Substitutions in a minibinder against a Mesorhizobium pilus assembly protein

The target was a pilus assembly protein from Mesorhizobium: MAAQEVMANITDDVARKLRTGQLRAVDVAGTNLRDMICTKLQIIVSQDCPNQLLVDLRQYTSFADAATAGFKIQNGDVVLTKGTATQSFSVTAGAAESRNMLRVFYKWPIMTDLLAKSMGGNKTLHFASVTWQNEPFDN

The starting binder, and first lead, had 91 residues: QRRRRLRRNVRVAVVFAFEEDDDDGGGGRRRAKFNVLLAFVLKQLDRFFENDDFNFSSLARRLRRRVDDDDDDIVEAAVRALRAIARAASQ

Predicted structure:
């Protein structure tokens, strides 16, 4: 199974649970969301997942507002942007009916990347995101 | 009634891989284009949610008219995201 496909499925599954209210603020607090995603990825990644995974979860006033959120790669690291400004990574569960975007970034070698890295090859950044509106779940 | 209008099950999922780019300012053109096309898709999601306004064939044609050969994979990722909206819109 391709790493991108696994990451996409995990990211979409987490987004679905957030959309329905199955996951709430307490469930994603601190490093909980990162650790949850790493646990699900453990079948295809090393124990170094927490150091290679970056997660951003935010609500937006509209999907047009979400459209102004982007990212760039700088010195082998991911920098989130909003318009011309930069943002820190943050994880905040959205309120009922709010509009949300979950972004998951992962740097891992696949078999070919590990061989290339031994010979001085480049890293690959894997990106998955899901954008949705939460259901009208209870508080 | 209220449940149907408030509970749109539409979501936009995007997956893409990028080679690490250095920070010299010569790279990043493809990532910038990816951000622009993703922004376009999210604006169409916004219009669908606000106005039930969505025409996949027209939007996909607009995206494909702007591709050069080097960016075909980026454009097709955006088209896949639009198709997800189209499937939800058709019910």
């Amino acid at each position: 199974m391709a790493a991108q496909e696994v990451m996409a499925n995990i990211t979409d599954d987490v987004a679905r649970k957030l959309r329905t209210g199955q996951l709430r603020a307490v469930d994603v607090a601190g490093t909980n969301l990162r650790d949850m995603i790493c646990t699900k990825l453990q079948i295809i990644v090393s124990q170094d997942c927490p150091n290679q995974l970056l997660v951003d979860l935010r609500q937006y006033t509209s999907f047009a507002d979400a459209a102004t959120a982007g990212f760039k790669i700088q010195n082998g690291d991911v920098v989130l942007t909003k318009g011309t400004a930069t943002q820190s990574f943050s994880v905040t569960a959205g309120a009922a009916e709010s509009r949300n975007m979950l972004r998951v970034f992962y740097k891992w070698p696949i078999m070919t990347d590990l061989l290339a890295k031994s010979m001085g090859g480049n890293k690959t950044l894997h990106f998955a995101s899901v954008t949705w509106q939460n259901e009208p779940f209870d508080n | 009634q209220r449940r149907r209008r408030l509970r749109r099950n539409v979501r936009v999922a995007v997956v893409f891989a990028f080679e690490e780019d250095d920070d010299d300012g010569g790279g990043g053109r493809r990532r910038a284009k990816f951000n622009v096309l993703l922004a376009f898709v999210l604006k169409q999601l916004d219009r669908f949610f606000e106005n039930d306004d969505f025409n996949f064939s027209s939007l996909a044609r607009r995206l494909r008219r702007r591709v050069d050969d080097d960016d075909d994979d980026i454009v097709e990722a955006a088209v896949r995201a639009l198709r997800a909206i189209a499937r939800a819109a058709s019910q």

Nothing was measured experimentally; all structures and binding effects were computational predictions.

Design 1. Our model estimated that E19R+E20L diminished binding. Binder position 19, on strand 1, only grazed the target with either side chain. In the following loop, Leu20 kept the backbone hydrogen bond to target Lys123 and added packing on target Ile73, Lys107, Thr124 and Leu125. This wider contact did not explain the decline, and the lead stood.

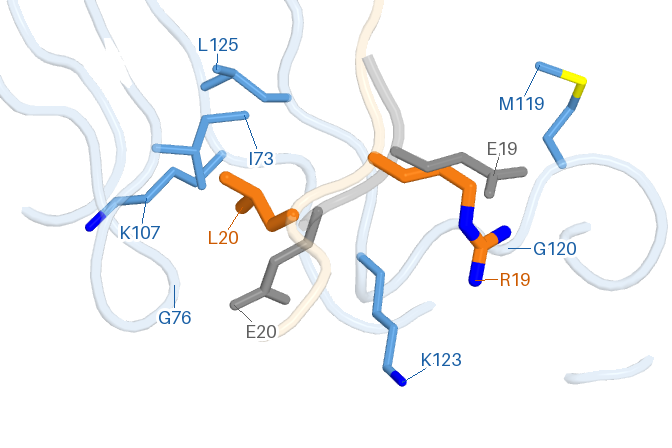
E19R+E20L near target Ile73, Lys107 and Lys123, with old side chains gray, new ones orange and target residues blue. Here and below, any dashes link polar atoms that lie close in one sampled model; the text counts only contacts that most of the models share.

Design 2. Applied to the current lead, R11E+F49L was predicted to strongly disfavor binding. Reversing the charge at binder loop position 11 traded a salt bridge with target Asp12 for one with target Arg19. On binder helix 2, the smaller Leu49 still reached target Phe63 but lost target Gln133. Either substitution could have been responsible, and both were dropped.

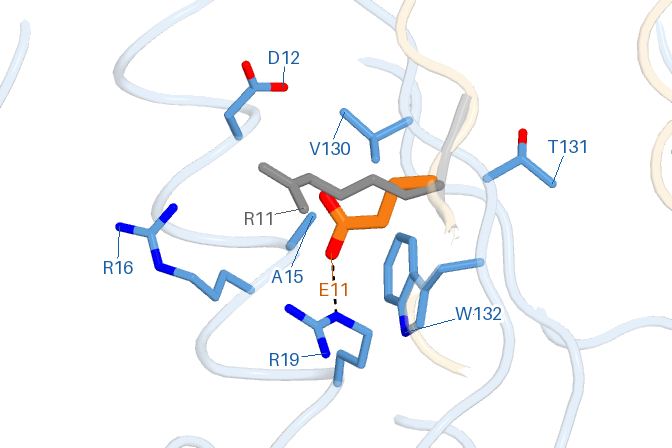
R11E beside target Asp12, Arg19, Val130 and Trp132.

Design 3. For the F16Y variant, expected binding was far weaker than the current lead's. Binder Phe16, on strand 1, had paired its backbone with target Phe127, but the variant could not be placed reliably. Tyrosine adds only a hydroxyl, so this site may have tolerated a polar group poorly.

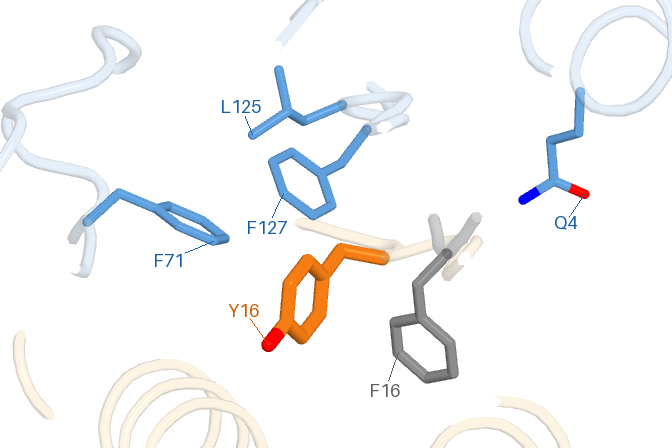
F16Y laid onto the earlier design's pose, with target Phe71, Leu125 and Phe127.

Design 4. D23F+L42A merited a look because it severely impaired predicted binding. Binder Asp23, in a loop, had made no lasting target contact, whereas Leu42 on helix 2 had rested against target Ala66, Ala67 and Thr131. No dependable complex emerged. Losing leucine's hydrophobic bulk was a plausible cause, though neither substitution was tested alone.

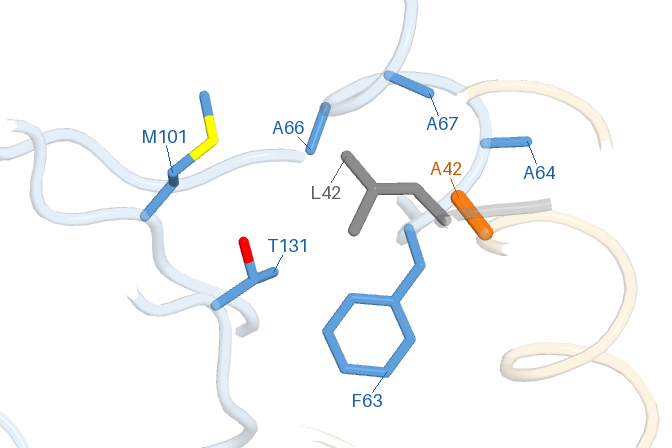
L42A among target Phe63, Ala66, Ala67 and Thr131.

Design 5. In the predictions, R11H+V12F seemed to bind far less strongly than the current lead. Binder Arg11 had formed a salt bridge with target Asp12, and binder Val12 had paired its backbone with target Thr131. The variant's placement was uncertain, but a mostly neutral histidine could have forfeited the bridge, or phenylalanine could have crowded the strand.

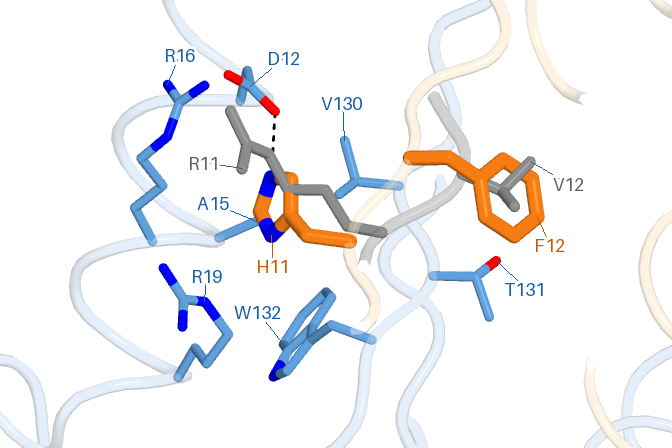
R11H+V12F near target Asp12, Arg19 and Thr131.

Design 6. Our model estimated that A17V+L38Q left binding essentially unchanged. On binder strand 1, Val17 kept alanine's contact with target Gln4 and added target Ala8. On helix 2, Gln38 hydrogen-bonded to target Ser129, where leucine had lacked a steady partner. However, the binder shifted, losing its Asn9 hydrogen bond to target Arg19 and its Arg11 salt bridge. Gains and losses may have cancelled, and the starting binder remained the lead.

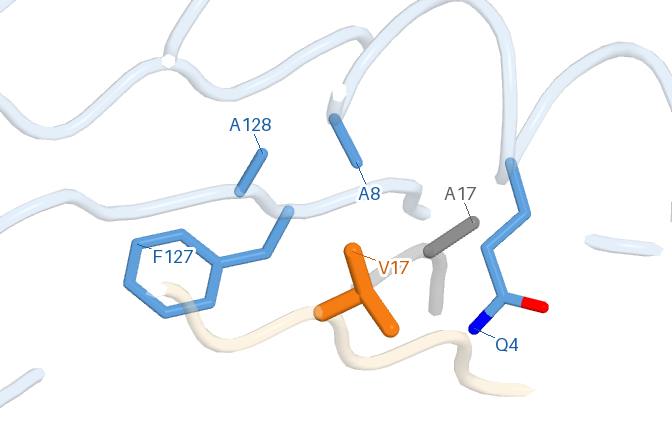
A17V near target Gln4 and Ala8, with the old binder laid onto the new pose.

Design 7. Applied to the current lead, R2E+L45M heavily disfavored modelled binding. On binder helix 1, Glu2 lost arginine's faint contact with target Glu97, while Met45 on helix 2 lay against target Phe63 as leucine had. Charge repulsion or methionine's flexibility might have contributed, but the contacts did not explain so large a loss.

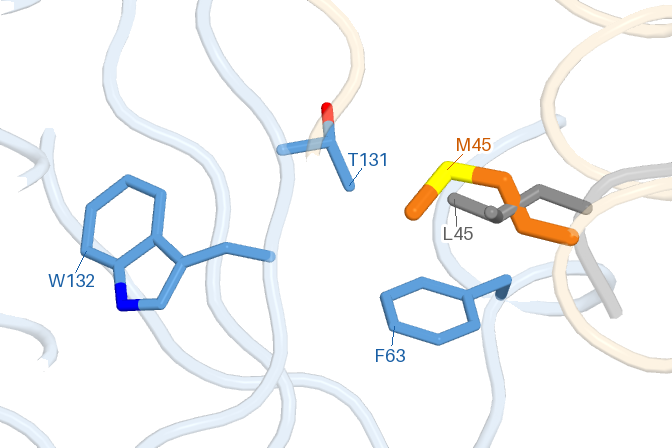
L45M beside target Phe63, Thr131 and Trp132.

Design 8. For R31N+A39Q, binding was expected to be much weaker than the current lead's. On binder helix 2, the shorter Asn31 only brushed target Ile73, against which arginine had packed, while Gln39 retained contact with target Ala67. The binder moved, and its Asn9 switched hydrogen-bond partners from target Arg19 to Asp12. This rearrangement may have been costly.

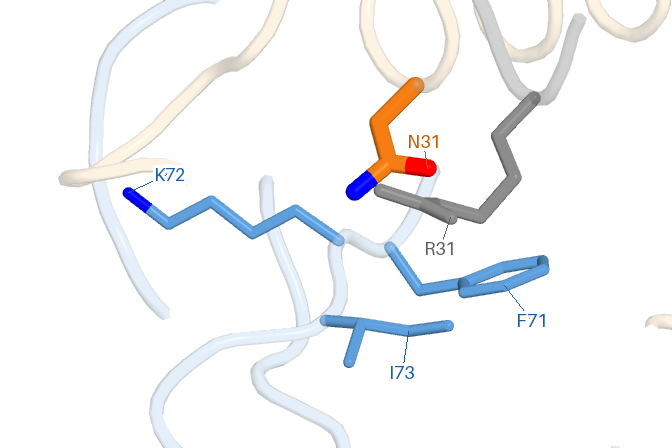
R31N near target Phe71, Lys72 and Ile73.

Design 9. V14F+L38Q merited a look because it improved predicted binding. Binder Phe14 preserved strand 1's backbone hydrogen bond to target Ser129, and binder Gln38 lightly touched target Ala69, Met101 and Ser129. Elsewhere, binder Phe18 gained packing on target Phe127, although binder Asn35 lost its hydrogen bond to target Phe71. These changes singled out neither substitution, and both were carried into the new lead.

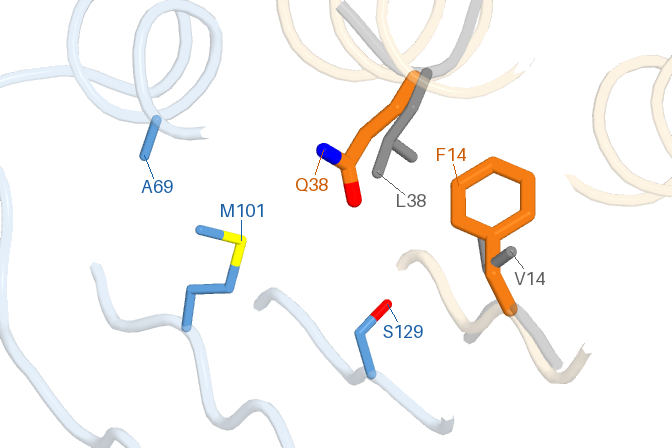
V14F+L38Q with target Ala69, Met101 and Ser129.

Design 10. As modelled, Q44E seemed to bind about as strongly as the current lead. Neither glutamine nor glutamate at this helix 2 position consistently touched the target, which probably explained why the added charge mattered little. The substitution was not kept.

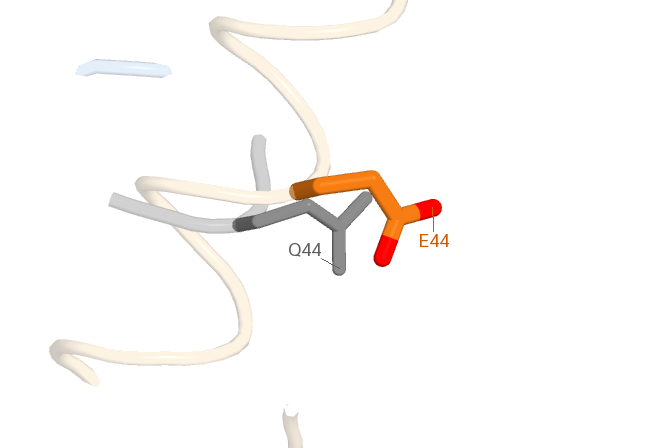
Q44E, with no target residue close enough to be drawn.

Design 11. Our model estimated that A17G+Q38L reduced binding. Binder Gly17 lost alanine's slight contact with target His126, and restoring Leu38 removed glutamine's light contacts. Glycine's flexibility may have destabilized the strand, or Gln38 may have mattered alongside Phe14; the paired substitutions left both possibilities open.

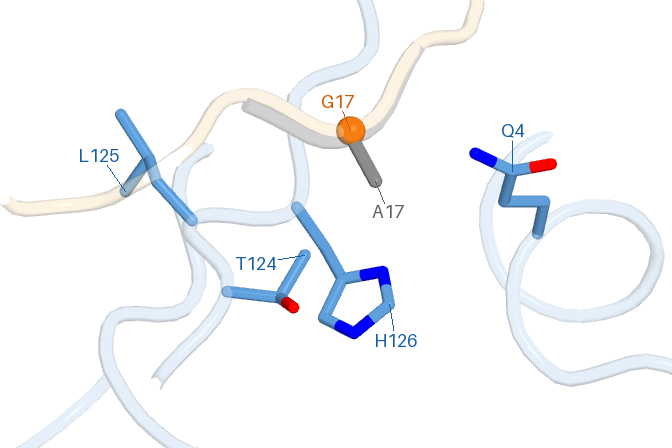
A17G near target Gln4, Thr124, Leu125 and His126.

Design 12. Applied to the current lead, A17V was computed to favor binding. Binder Val17 packed against target Gln4, Thr124 and His126, which alanine had only skimmed. Valine's branched side chain suits a strand and probably filled this space better. The benefit apparently depended on context, since design 6 had carried Val17 without Phe14, shifted and gained nothing overall. This variant became the lead.

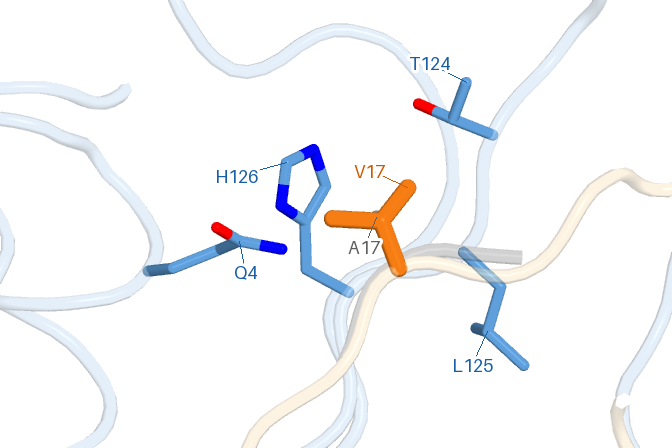
A17V beside target Gln4, Thr124, Leu125 and His126.

Design 13. For R8P+V12I, expected binding was weaker than the current lead's. Binder Ile12 retained the backbone pairing with target Thr131, while Pro8 lost arginine's glancing contact with target Arg19. Binder Arg11 now lay close to that same positive residue. Proline may have constrained the loop unfavorably, although isoleucine's extra bulk could not be excluded.

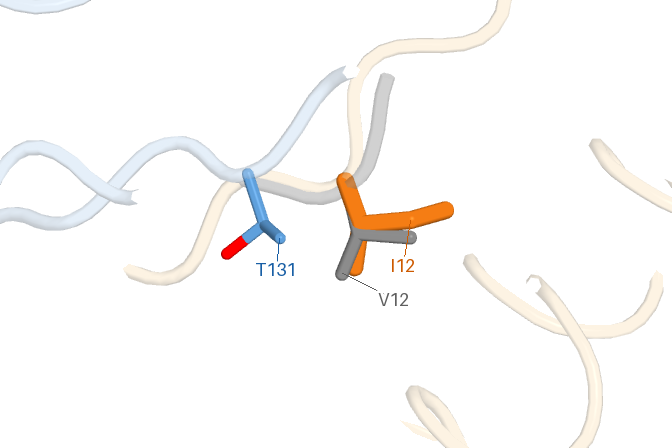
V12I next to target Thr131.

Design 14. E19R merited a look because it hardly moved predicted binding. Like glutamate, binder Arg19 made only marginal contacts around target Ile73, Lys123 and Thr124, and it was not kept. Its neutrality suggested that E20L had caused the decline in design 1, albeit in a different background.

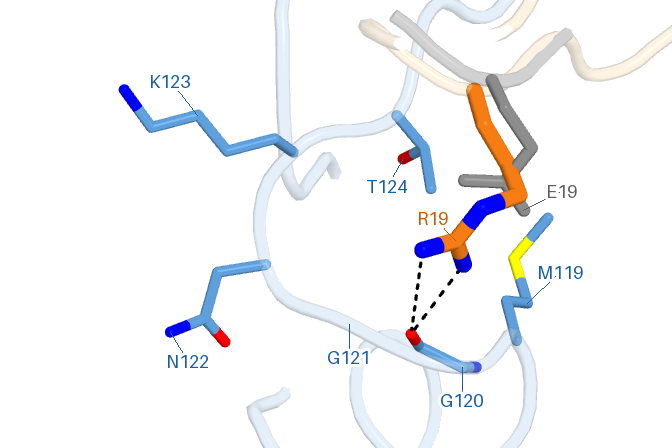
E19R near target Met119, Gly120, Lys123 and Thr124.

Design 15. In the predictions, V15P seemed to bind less strongly than the current lead. Binder Val15 had nestled against target Gln4, Ala8 and Ala128, of which proline retained only Ala8. Proline also lacks a backbone NH and fits strands poorly. New contacts from binder Asp22 apparently did not compensate.

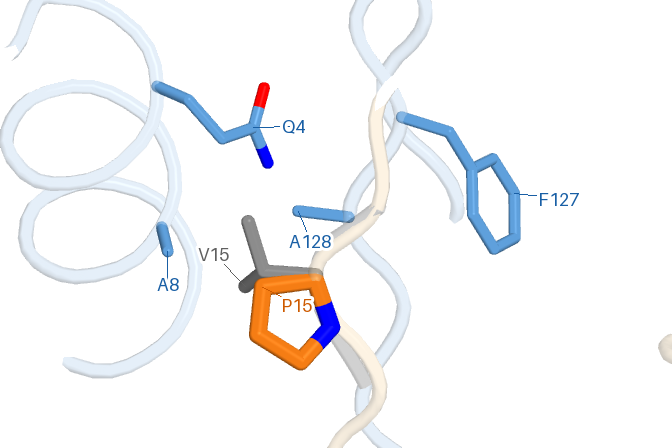
V15P among target Gln4, Ala8, Phe127 and Ala128.

Design 16. Our model estimated that E19H did not appreciably change binding. Binder His19 merely brushed target Ile73, Lys123 and Thr124, much as glutamate had, again suggesting a tolerant position. The lead stayed as it was.

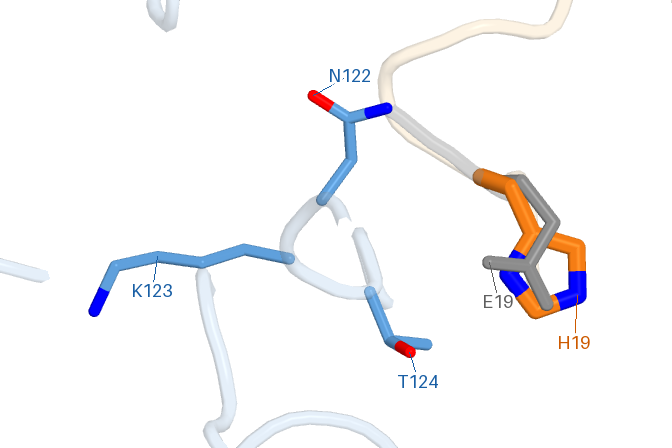
E19H near target Asn122, Lys123 and Thr124.

The best overall was design 12, carrying V14F+A17V+L38Q, with a confidently modelled interface and far better predicted binding than the start: QRRRRLRRNVRVAFVFVFEEDDDDGGGGRRRAKFNVLQAFVLKQLDRFFENDDFNFSSLARRLRRRVDDDDDDIVEAAVRALRAIARAASQ

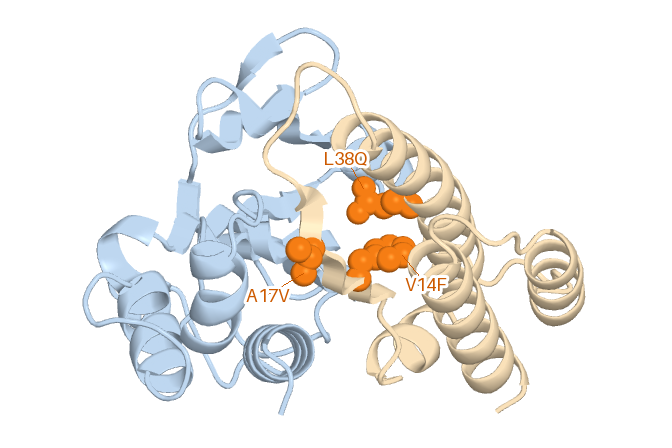
The final complex, with the target pale blue, the binder pale orange and side chains that differ from the start as orange spheres.

The predictions favored a binder strand paired with the target's backbone from Lys123 to Thr131, through binder positions 12, 14, 16, 18 and 20. Along it, they favored phenylalanine at 16, valines at 15 and 17 against the target surface around Gln4, and Phe14 together with Gln38 on helix 2. Binder Phe18 and Phe34 supplied aromatic packing on target Phe127.

In the best-predicted binder, hydrophobic Leu42, Leu45 and Phe49 gathered around target Phe63, while binder Asp46 hydrogen-bonded to the target backbone there. Long, charged binder side chains held the edges: Arg11 at target Asp12, Glu20 at target Gly76 and Arg31 at target Phe71. Binder positions 19 and 44 tolerated the charge changes tried.

The predictions disfavored proline at binder position 15 and, strongly, tyrosine at 16. Less specifically, because these substitutions came in pairs, they argued against replacing binder Arg2, Arg11, Glu20 or Arg31, enlarging Val12, putting glycine at 17, or altering the hydrophobic side chains around target Phe63.